# Minibinder variants against a Bacteroidota LysR family transcriptional regulator

The target is a LysR family transcriptional regulator from Bacteroidota, possibly a single domain of it.

Target sequence: MAGSKGSKYYDTFLHYTVWLENRSTGRVVDEQLFRLLKAVEESGSLTSAADSLDLSYRKAWGDLKKASELLGFPLVETTRGGKEGGHTRLTTDGRELVQAMEELREDITLAIHRVTKKFFHKINH

Starting binder: DEEDEEDAEYPLAVGLKLTLAGDPKKSSEPSVEFSIYGGSSQEEIEKKLSKSLEKAFKAFKKLRAQ

Structure prediction before any mutation:
């Protein structure tokens, strides 16, 4: 995000990342996991989802298992696959988590835009 | 600027890390990172953000003026 348009701080930028964390265990749902879940939802395949994020299948599966354990519920469900590979879908809880994260990220983006716009407007005048 | 550890009972909380940075095309441009944890409403998050941004920008201007 650019700092401000046509003002004396136009060359100042604000970048941000958002995650869910537990104070004792650290980050539970970071940006990469969120993207992985969305990719699984879109493709129906953990292999394809992992490939799209430049992750190995083993890494992607491990990250999902760890997050599920920390959250206390499964995020994905897998059907046995033959030569064409298994099918992976989000659980009901997994879909609800992704939707909640999408809404949270939108709310934070709006808050950041509102605050930064007001802040830079004040200091540029 | 490292914030205090919160002694909350282990609920999930939102973490937000922000970086206020100068023009990436210019060398020696300063970068100031700051974080916001918690906040149960958009209003609380905005309040924390406004406070932290003010502090971060003061540091950014000081570094850039060097």
């Amino acid at each position: 995000m650019a700092g401000s348009k046509g003002s004396k701080y136009y060359d100042t930028f604000l970048h941000y990342t958002v995650w869910l964390e537990n104070r004792s265990t650290g980050r539970v749902v970071d940006e990469q996991l969120f993207r992985l879940l969305k990719a699984v939802e879109e493709s129906g395949s953990l292999t394809s989802a992992a490939d799209s994020l430049d992750l190995s299948y083993r890494k992607a599966w491990g990250d999902l298992k760890k997050a599920s354990e920390l959250l206390g519920f499964p995020l994905v469900e897998t059907t046995r696959g033959g030569k064409e590979g298994g099918h992976t879908r989000l659980t009901t809880d997994g879909r609800e988590l992704v939707q909640a994260m999408e809404e949270l990220r939108e709310d934070i983006t709006l808050a950041i835009h509102r605050v930064t716009k007001k802040f830079f407007h004040k200091i540029n005048h | 600027d490292e914030e205090d550890e919160e002694d909350a009972e282990y609920p999930l909380a939102v973490g937000l890390k922000l970086t206020l940075a100068g023009d990436p095309k210019k060398s020696s441009e300063p970068s100031v990172e700051f974080s916001i944890y918690g906040g149960s409403s958009q209003e609380e998050i905005e309040k924390k953000l406004s406070k932290s941004l003010e502090k971060a920008f003061k540091a950014f201007k000081k570094l850039r003026a060097q």

Every structure and binding outcome described here is a computational prediction, not a measurement.

## The first strand and nearby loop

The first variant makes the binder changes E6A, G15F, L16K and G22S. Glu6 has no lasting contact, Gly15 pairs with the backbone of target Trp19, Leu16 rests against target Tyr16, Ile108 and Ile112, and Gly22 grazes target Asp11 and Phe13. The variant underperforms the starting design in silico and cannot be placed reliably. Burying lysine among hydrophobic residues is a plausible cause.

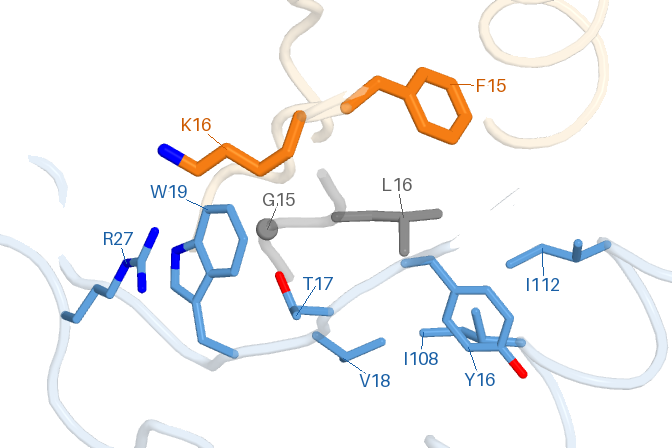
L16K and G15F are overlaid on the earlier pose near target Tyr16, Trp19, Ile108 and Ile112, with old side chains gray, new ones orange and target residues blue. The close-ups each come from a single predicted structure, whose polar contacts are dashed; the text goes by what most predictions agree on, which may be fewer bonds.

G15L alone adds a side chain where the binder's strand pairs with target Trp19. The computed result is essentially unchanged, and the baseline stays. Leucine keeps the backbone hydrogen bond and touches the indole, but binder Tyr37 shifts from that ring to target Arg23, perhaps offsetting the gain.

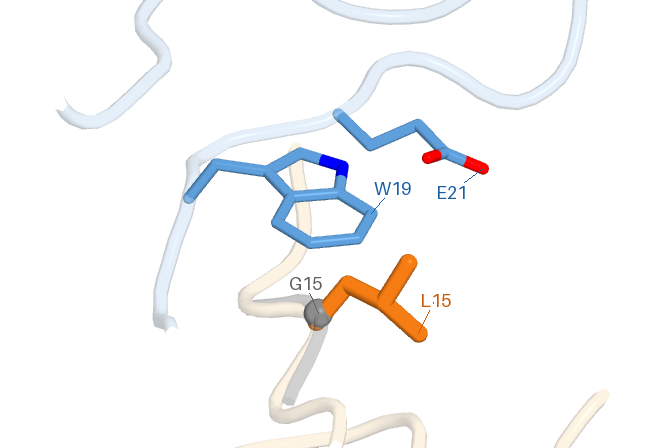
G15L is shown with target Trp19 and Glu21.

The next variant combines L12H, A13L, G15L and G38F. Leu12 touches target Asn22 and Val28, Ala13 and Gly15 pair with target Glu21 and Trp19, and Gly38, in a loop, has no lasting contact. It outperforms the baseline in silico and replaces it. His12 hydrogen-bonds to target Asn22 and touches Leu20 and Leu71, while Leu13 reaches target Arg23 and Leu15 covers target Trp19 and Glu21. Phe38 settles against target Leu20, Ala100, Met101 and Leu104. Covering this hydrophobic patch probably helps, although its share is not isolated.

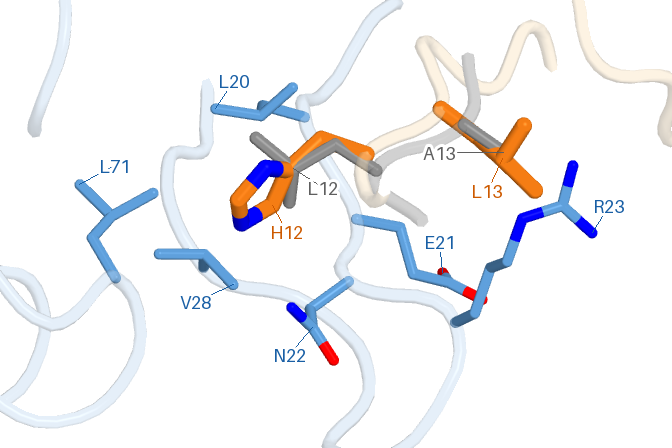
L12H and A13L are shown with target Leu20, Glu21, Asn22, Arg23, Val28 and Leu71.

L15G, L16I, F38I and F60Y follow. Leu15 and Phe38 hold the contacts just described, Leu16 touches target Val18 and Ile108, and Phe60 touches target Tyr9 and Thr12. The combination is computed to be unfavorable. Tyr60 gains a hydrogen bond to target Thr12, but Gly15 retains only backbone pairing, Ile16 loses target Val18 and Ile38 leaves its patch. Reduced hydrophobic burial is the likely cost.

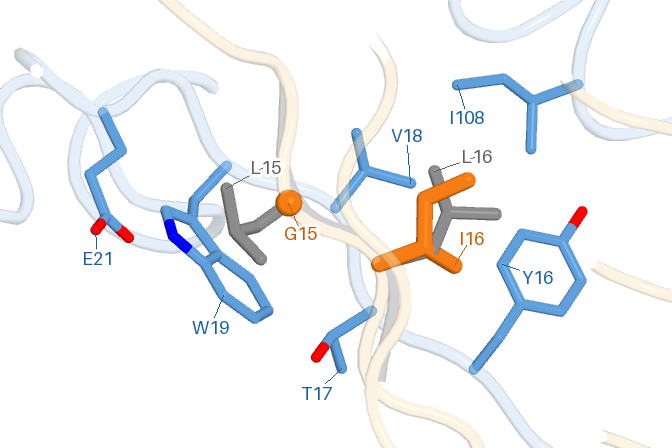
L15G and L16I are shown with target Val18, Trp19, Glu21 and Ile108.

## The second helix and neighboring strands

Another variant carries A21E, I36T, F57H and R64A. Ala21 pairs with target Phe13, Ile36 touches target Leu104 and Ile108, and Phe57 lies against target Tyr9, Phe119 and Ile123. Arg64 touches target Tyr9, forms a salt bridge with Asp11 and hydrogen-bonds to Thr12. The variant underperforms heavily in silico, with no dependable binding mode. Making hydrophobic contacts more polar while deleting a salt bridge may explain this.

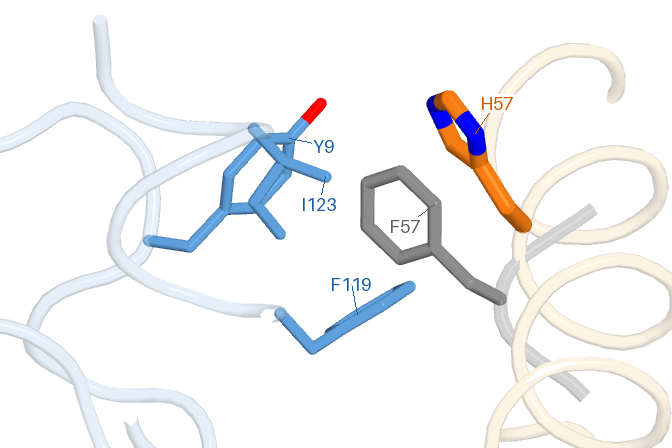
F57H is overlaid on the earlier pose beside target Tyr9, Phe119 and Ile123.

R64W alone replaces the arginine that engages target Tyr9, Asp11 and Thr12. This change is computed to be unfavorable. Tryptophan finds no lasting contact, suggesting that the site rewards arginine's charge and hydrogen bonds rather than bulk.

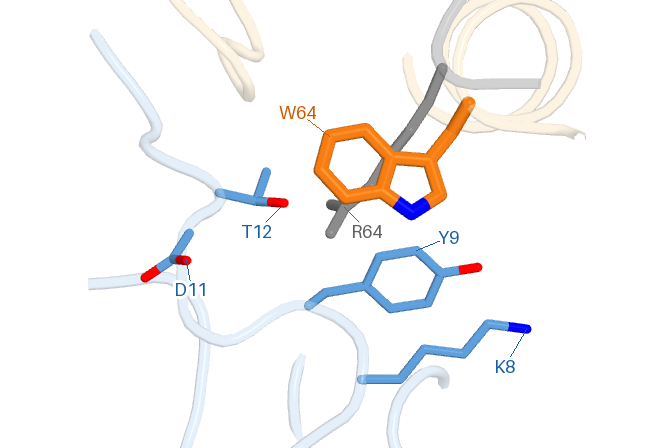
R64W is shown with target Lys8, Tyr9, Asp11 and Thr12.

K17P, L20R, F57V and R64K come next. Lys17 pairs with target Thr17 and touches Trp19, Leu20 touches target Leu14, and Phe57 and Arg64 flank target Tyr9. The set is computed to be strongly unfavorable, and its placement is uncertain. Proline lacks the amide hydrogen used in strand pairing, and Arg20 brings charge to a hydrophobic contact, so either could contribute.

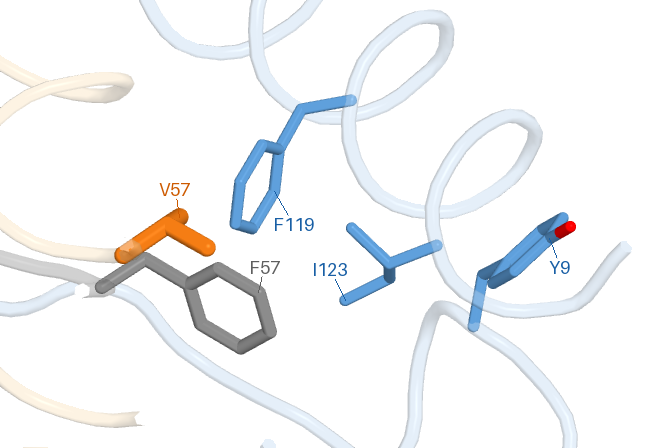
F57V is shown with target Tyr9, Phe119 and Ile123.

L49T, F57W, F60Y and L63A all lie in the binder's second helix. Leu49 touches target Ala111, Ile112 and Val115, both phenylalanines meet target Tyr9, and Leu63 has no lasting contact. In silico, the variant underperforms by a wide margin and yields no trustworthy complex. Threonine may be too small and polar for its site, or tryptophan too large.

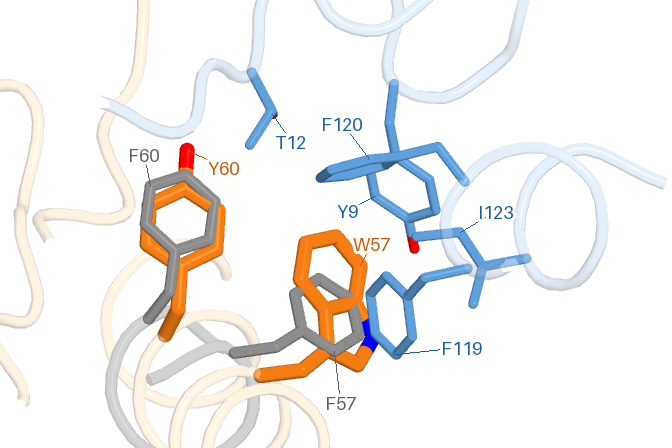
F57W and F60Y are shown with target Tyr9, Thr12, Phe119, Phe120 and Ile123.

L13F, L18D, L53F and F57I span strand and helix. Leu13 pairs with target Glu21 and touches Arg23, Leu18 touches target Leu14, Leu53 meets target Thr116 and Phe119, and Phe57 shares that phenylalanine. Together they are computed to be highly unfavorable, leaving the binding mode unresolved. Aspartate, a poor strand former placed against a leucine, is one suspect.

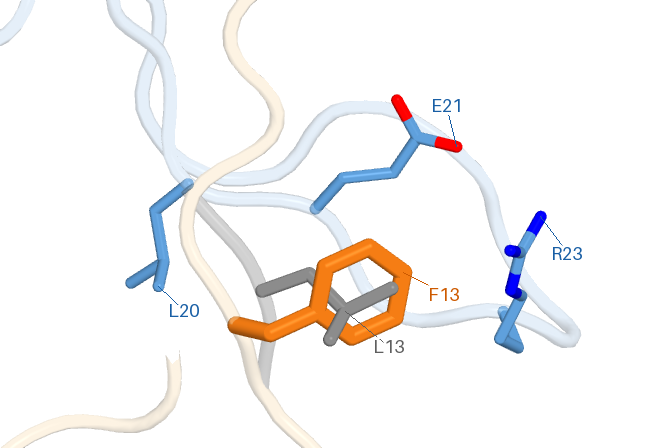
L13F is shown with target Leu20, Glu21 and Arg23.

T19S, A21Q, F38Y and R64L alter the residues that pair with target His15 and Phe13, cover the patch around target Met101, and bridge to target Asp11, respectively. This variant greatly underperforms in silico, without a reliable placement. Leucine cannot form the salt bridge and tyrosine may bury a hydroxyl, but the effects cannot be separated.

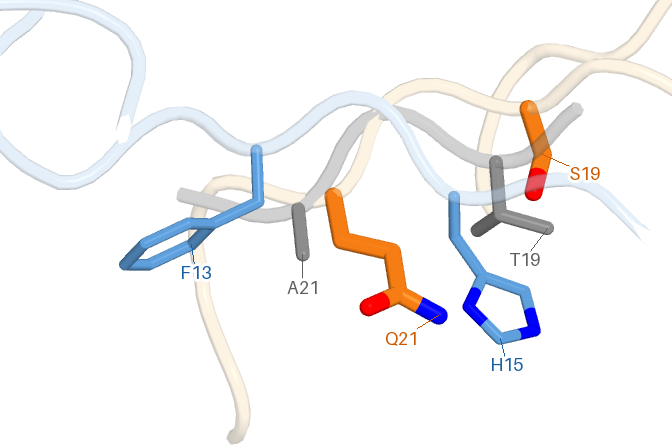
A21Q and T19S are shown with target Phe13 and His15.

E46I replaces a helix glutamate that touches target Ala111, Arg114 and Val115 and forms a salt bridge with the arginine. The change is computed to be unfavorable. Isoleucine touches the same residues without the salt bridge, which suggests that the charge matters, although strand contacts also shift.

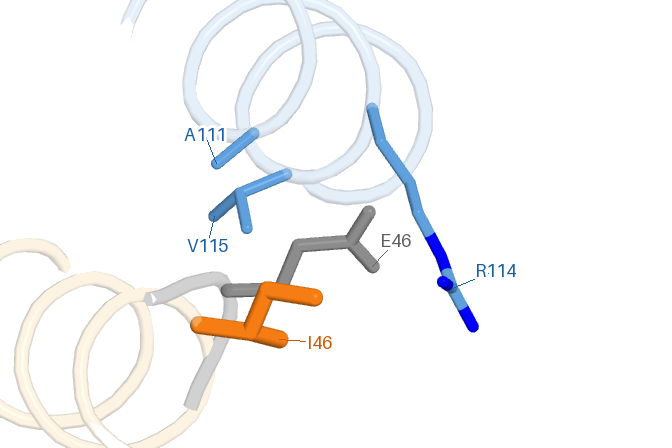
E46I is shown with target Ala111, Arg114 and Val115.

## Around the paired strands

E33T changes a residue of the binder's second strand that touches target Trp19. It outperforms in silico and becomes the baseline. Threonine keeps the same contact, so the contacts do not explain the gain; its preference for strands might.

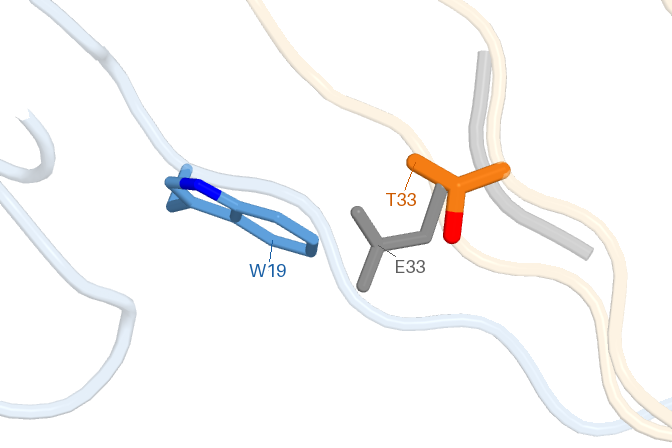
E33T is shown with target Trp19.

P11E and D23A sit at opposite ends of the first strand. Pro11 forms a backbone hydrogen bond with target Arg23, while Asp23 now has no lasting contact. The pair is computed to be favorable, and both are carried forward. Glu11 preserves the backbone bond, and Ala23 grazes target Asp11. Removing an acid near that aspartate may ease repulsion, and Glu11 may complement target Arg23.

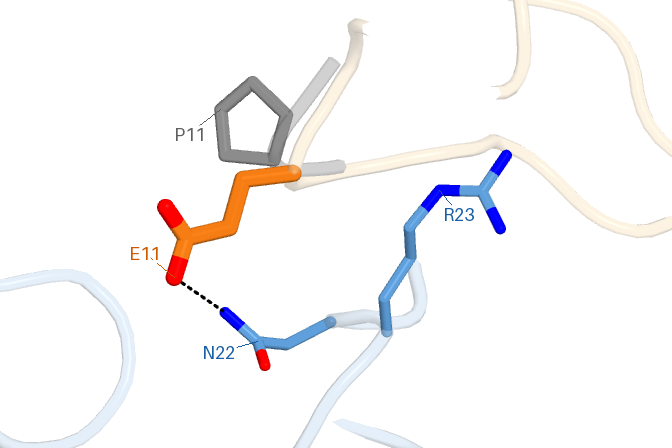
P11E is shown with target Asn22 and Arg23.

K17F and F38G replace the lysine beside target Thr17 and Trp19 and the phenylalanine against target Leu20, Leu97, Ala100, Met101 and Leu104. The variant underperforms sharply in silico. Phe17 keeps the lysine's contacts, but Gly38 leaves the patch bare, and binder Glu11 and His12 lose their hydrogen bonds to target Arg23 and Asn22. Losing Phe38 is the likelier cause.

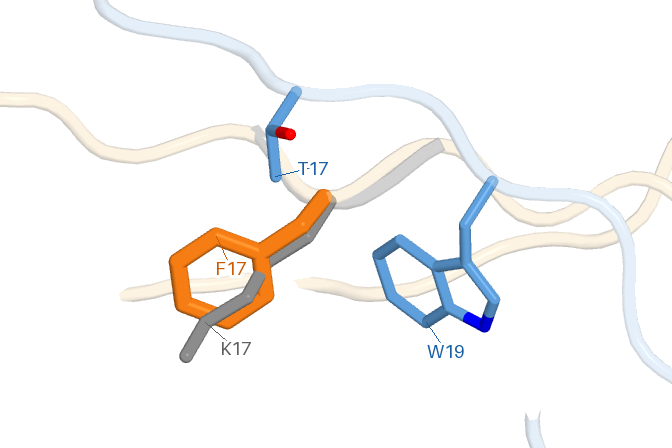
K17F is shown with target Thr17 and Trp19.

A8S, L13K, Q42H and F57G are then combined. Ala8 grazes target Arg23, Leu13 pairs with target Glu21, Gln42 hydrogen-bonds to the backbone of target Asp107, and Phe57 touches target Tyr9, Phe119 and Ile123. The outcome is computed to be very unfavorable, with no credible docking. Glycine probably both empties the aromatic site and weakens the helix.

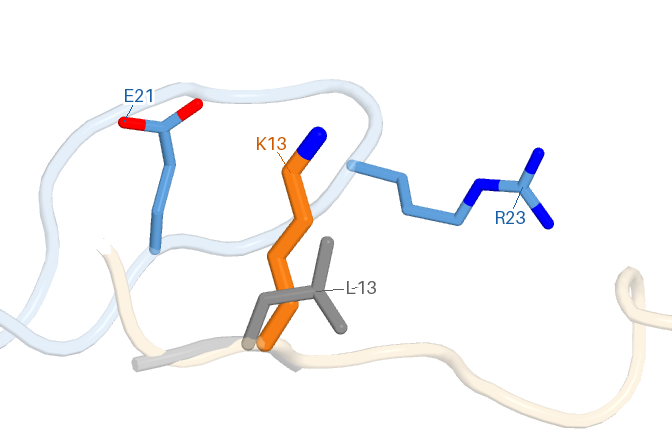
L13K is shown with target Glu21 and Arg23.

A21V, G22N, S40A and F60Y form the next variant. Ala21 pairs with and touches target Phe13, Gly22 grazes target Asp11, Thr12 and Phe13, Ser40 has no lasting contact, and Phe60 touches target Tyr9 and Thr12. It outperforms the baseline in silico, and all four changes are kept. Tyr60 retains those contacts and adds a hydrogen bond to target Thr12, while Val21 preserves the pairing. Asn22 and Ala40 make little or no contact. The added bond and valine's strand preference may both help. F60Y also appears in two underperforming variants, so its own effect remains uncertain.

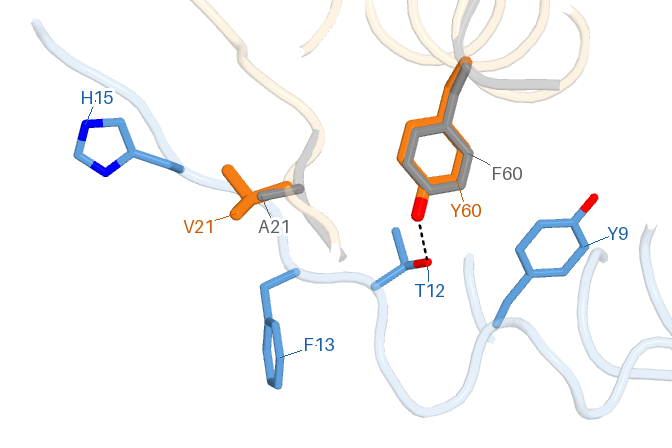
A21V and F60Y are shown with target Tyr9, Thr12, Phe13 and His15.

## The interface as a whole

This last baseline is the best design and far outperforms the start in silico, with a confidently predicted interface. It carries P11E, L12H, A13L, G15L, A21V, G22N, D23A, E33T, G38F, S40A and F60Y.

Final binder: DEEDEEDAEYEHLVLLKLTLVNAPKKSSEPSVTFSIYFGASQEEIEKKLSKSLEKAFKAYKKLRAQ

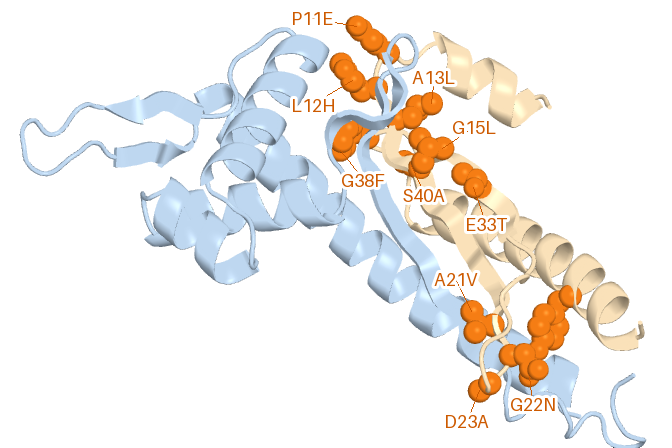
The final complex shows the target in pale blue, the binder in pale orange and the side chains that differ from the start as orange spheres.

The predictions favor a binder strand, at positions 11 to 23, that pairs with the target backbone from Asp11 to Arg23. Binder Val14, Leu16, Leu18 and Leu20 give it a hydrophobic face, and His12 hydrogen-bonds to target Asn22. Along the target helix, the favored design places Phe38 by Met101 and Leu104, and Ile36, Leu49, Leu53 and Phe57 along the stretch from Leu104 to Ile123.

At the margins, single changes support binder Glu46 opposite target Arg114, Arg64 opposite target Asp11, and Thr33 beside target Trp19. Tyr60 suits target Thr12, though on weaker evidence.

The predictions argue against removing either of those salt bridges. Less directly, since these changes come in groups, they also disfavor charge on the strand's hydrophobic face, proline within the paired strand, and replacement of Phe38 or Phe57.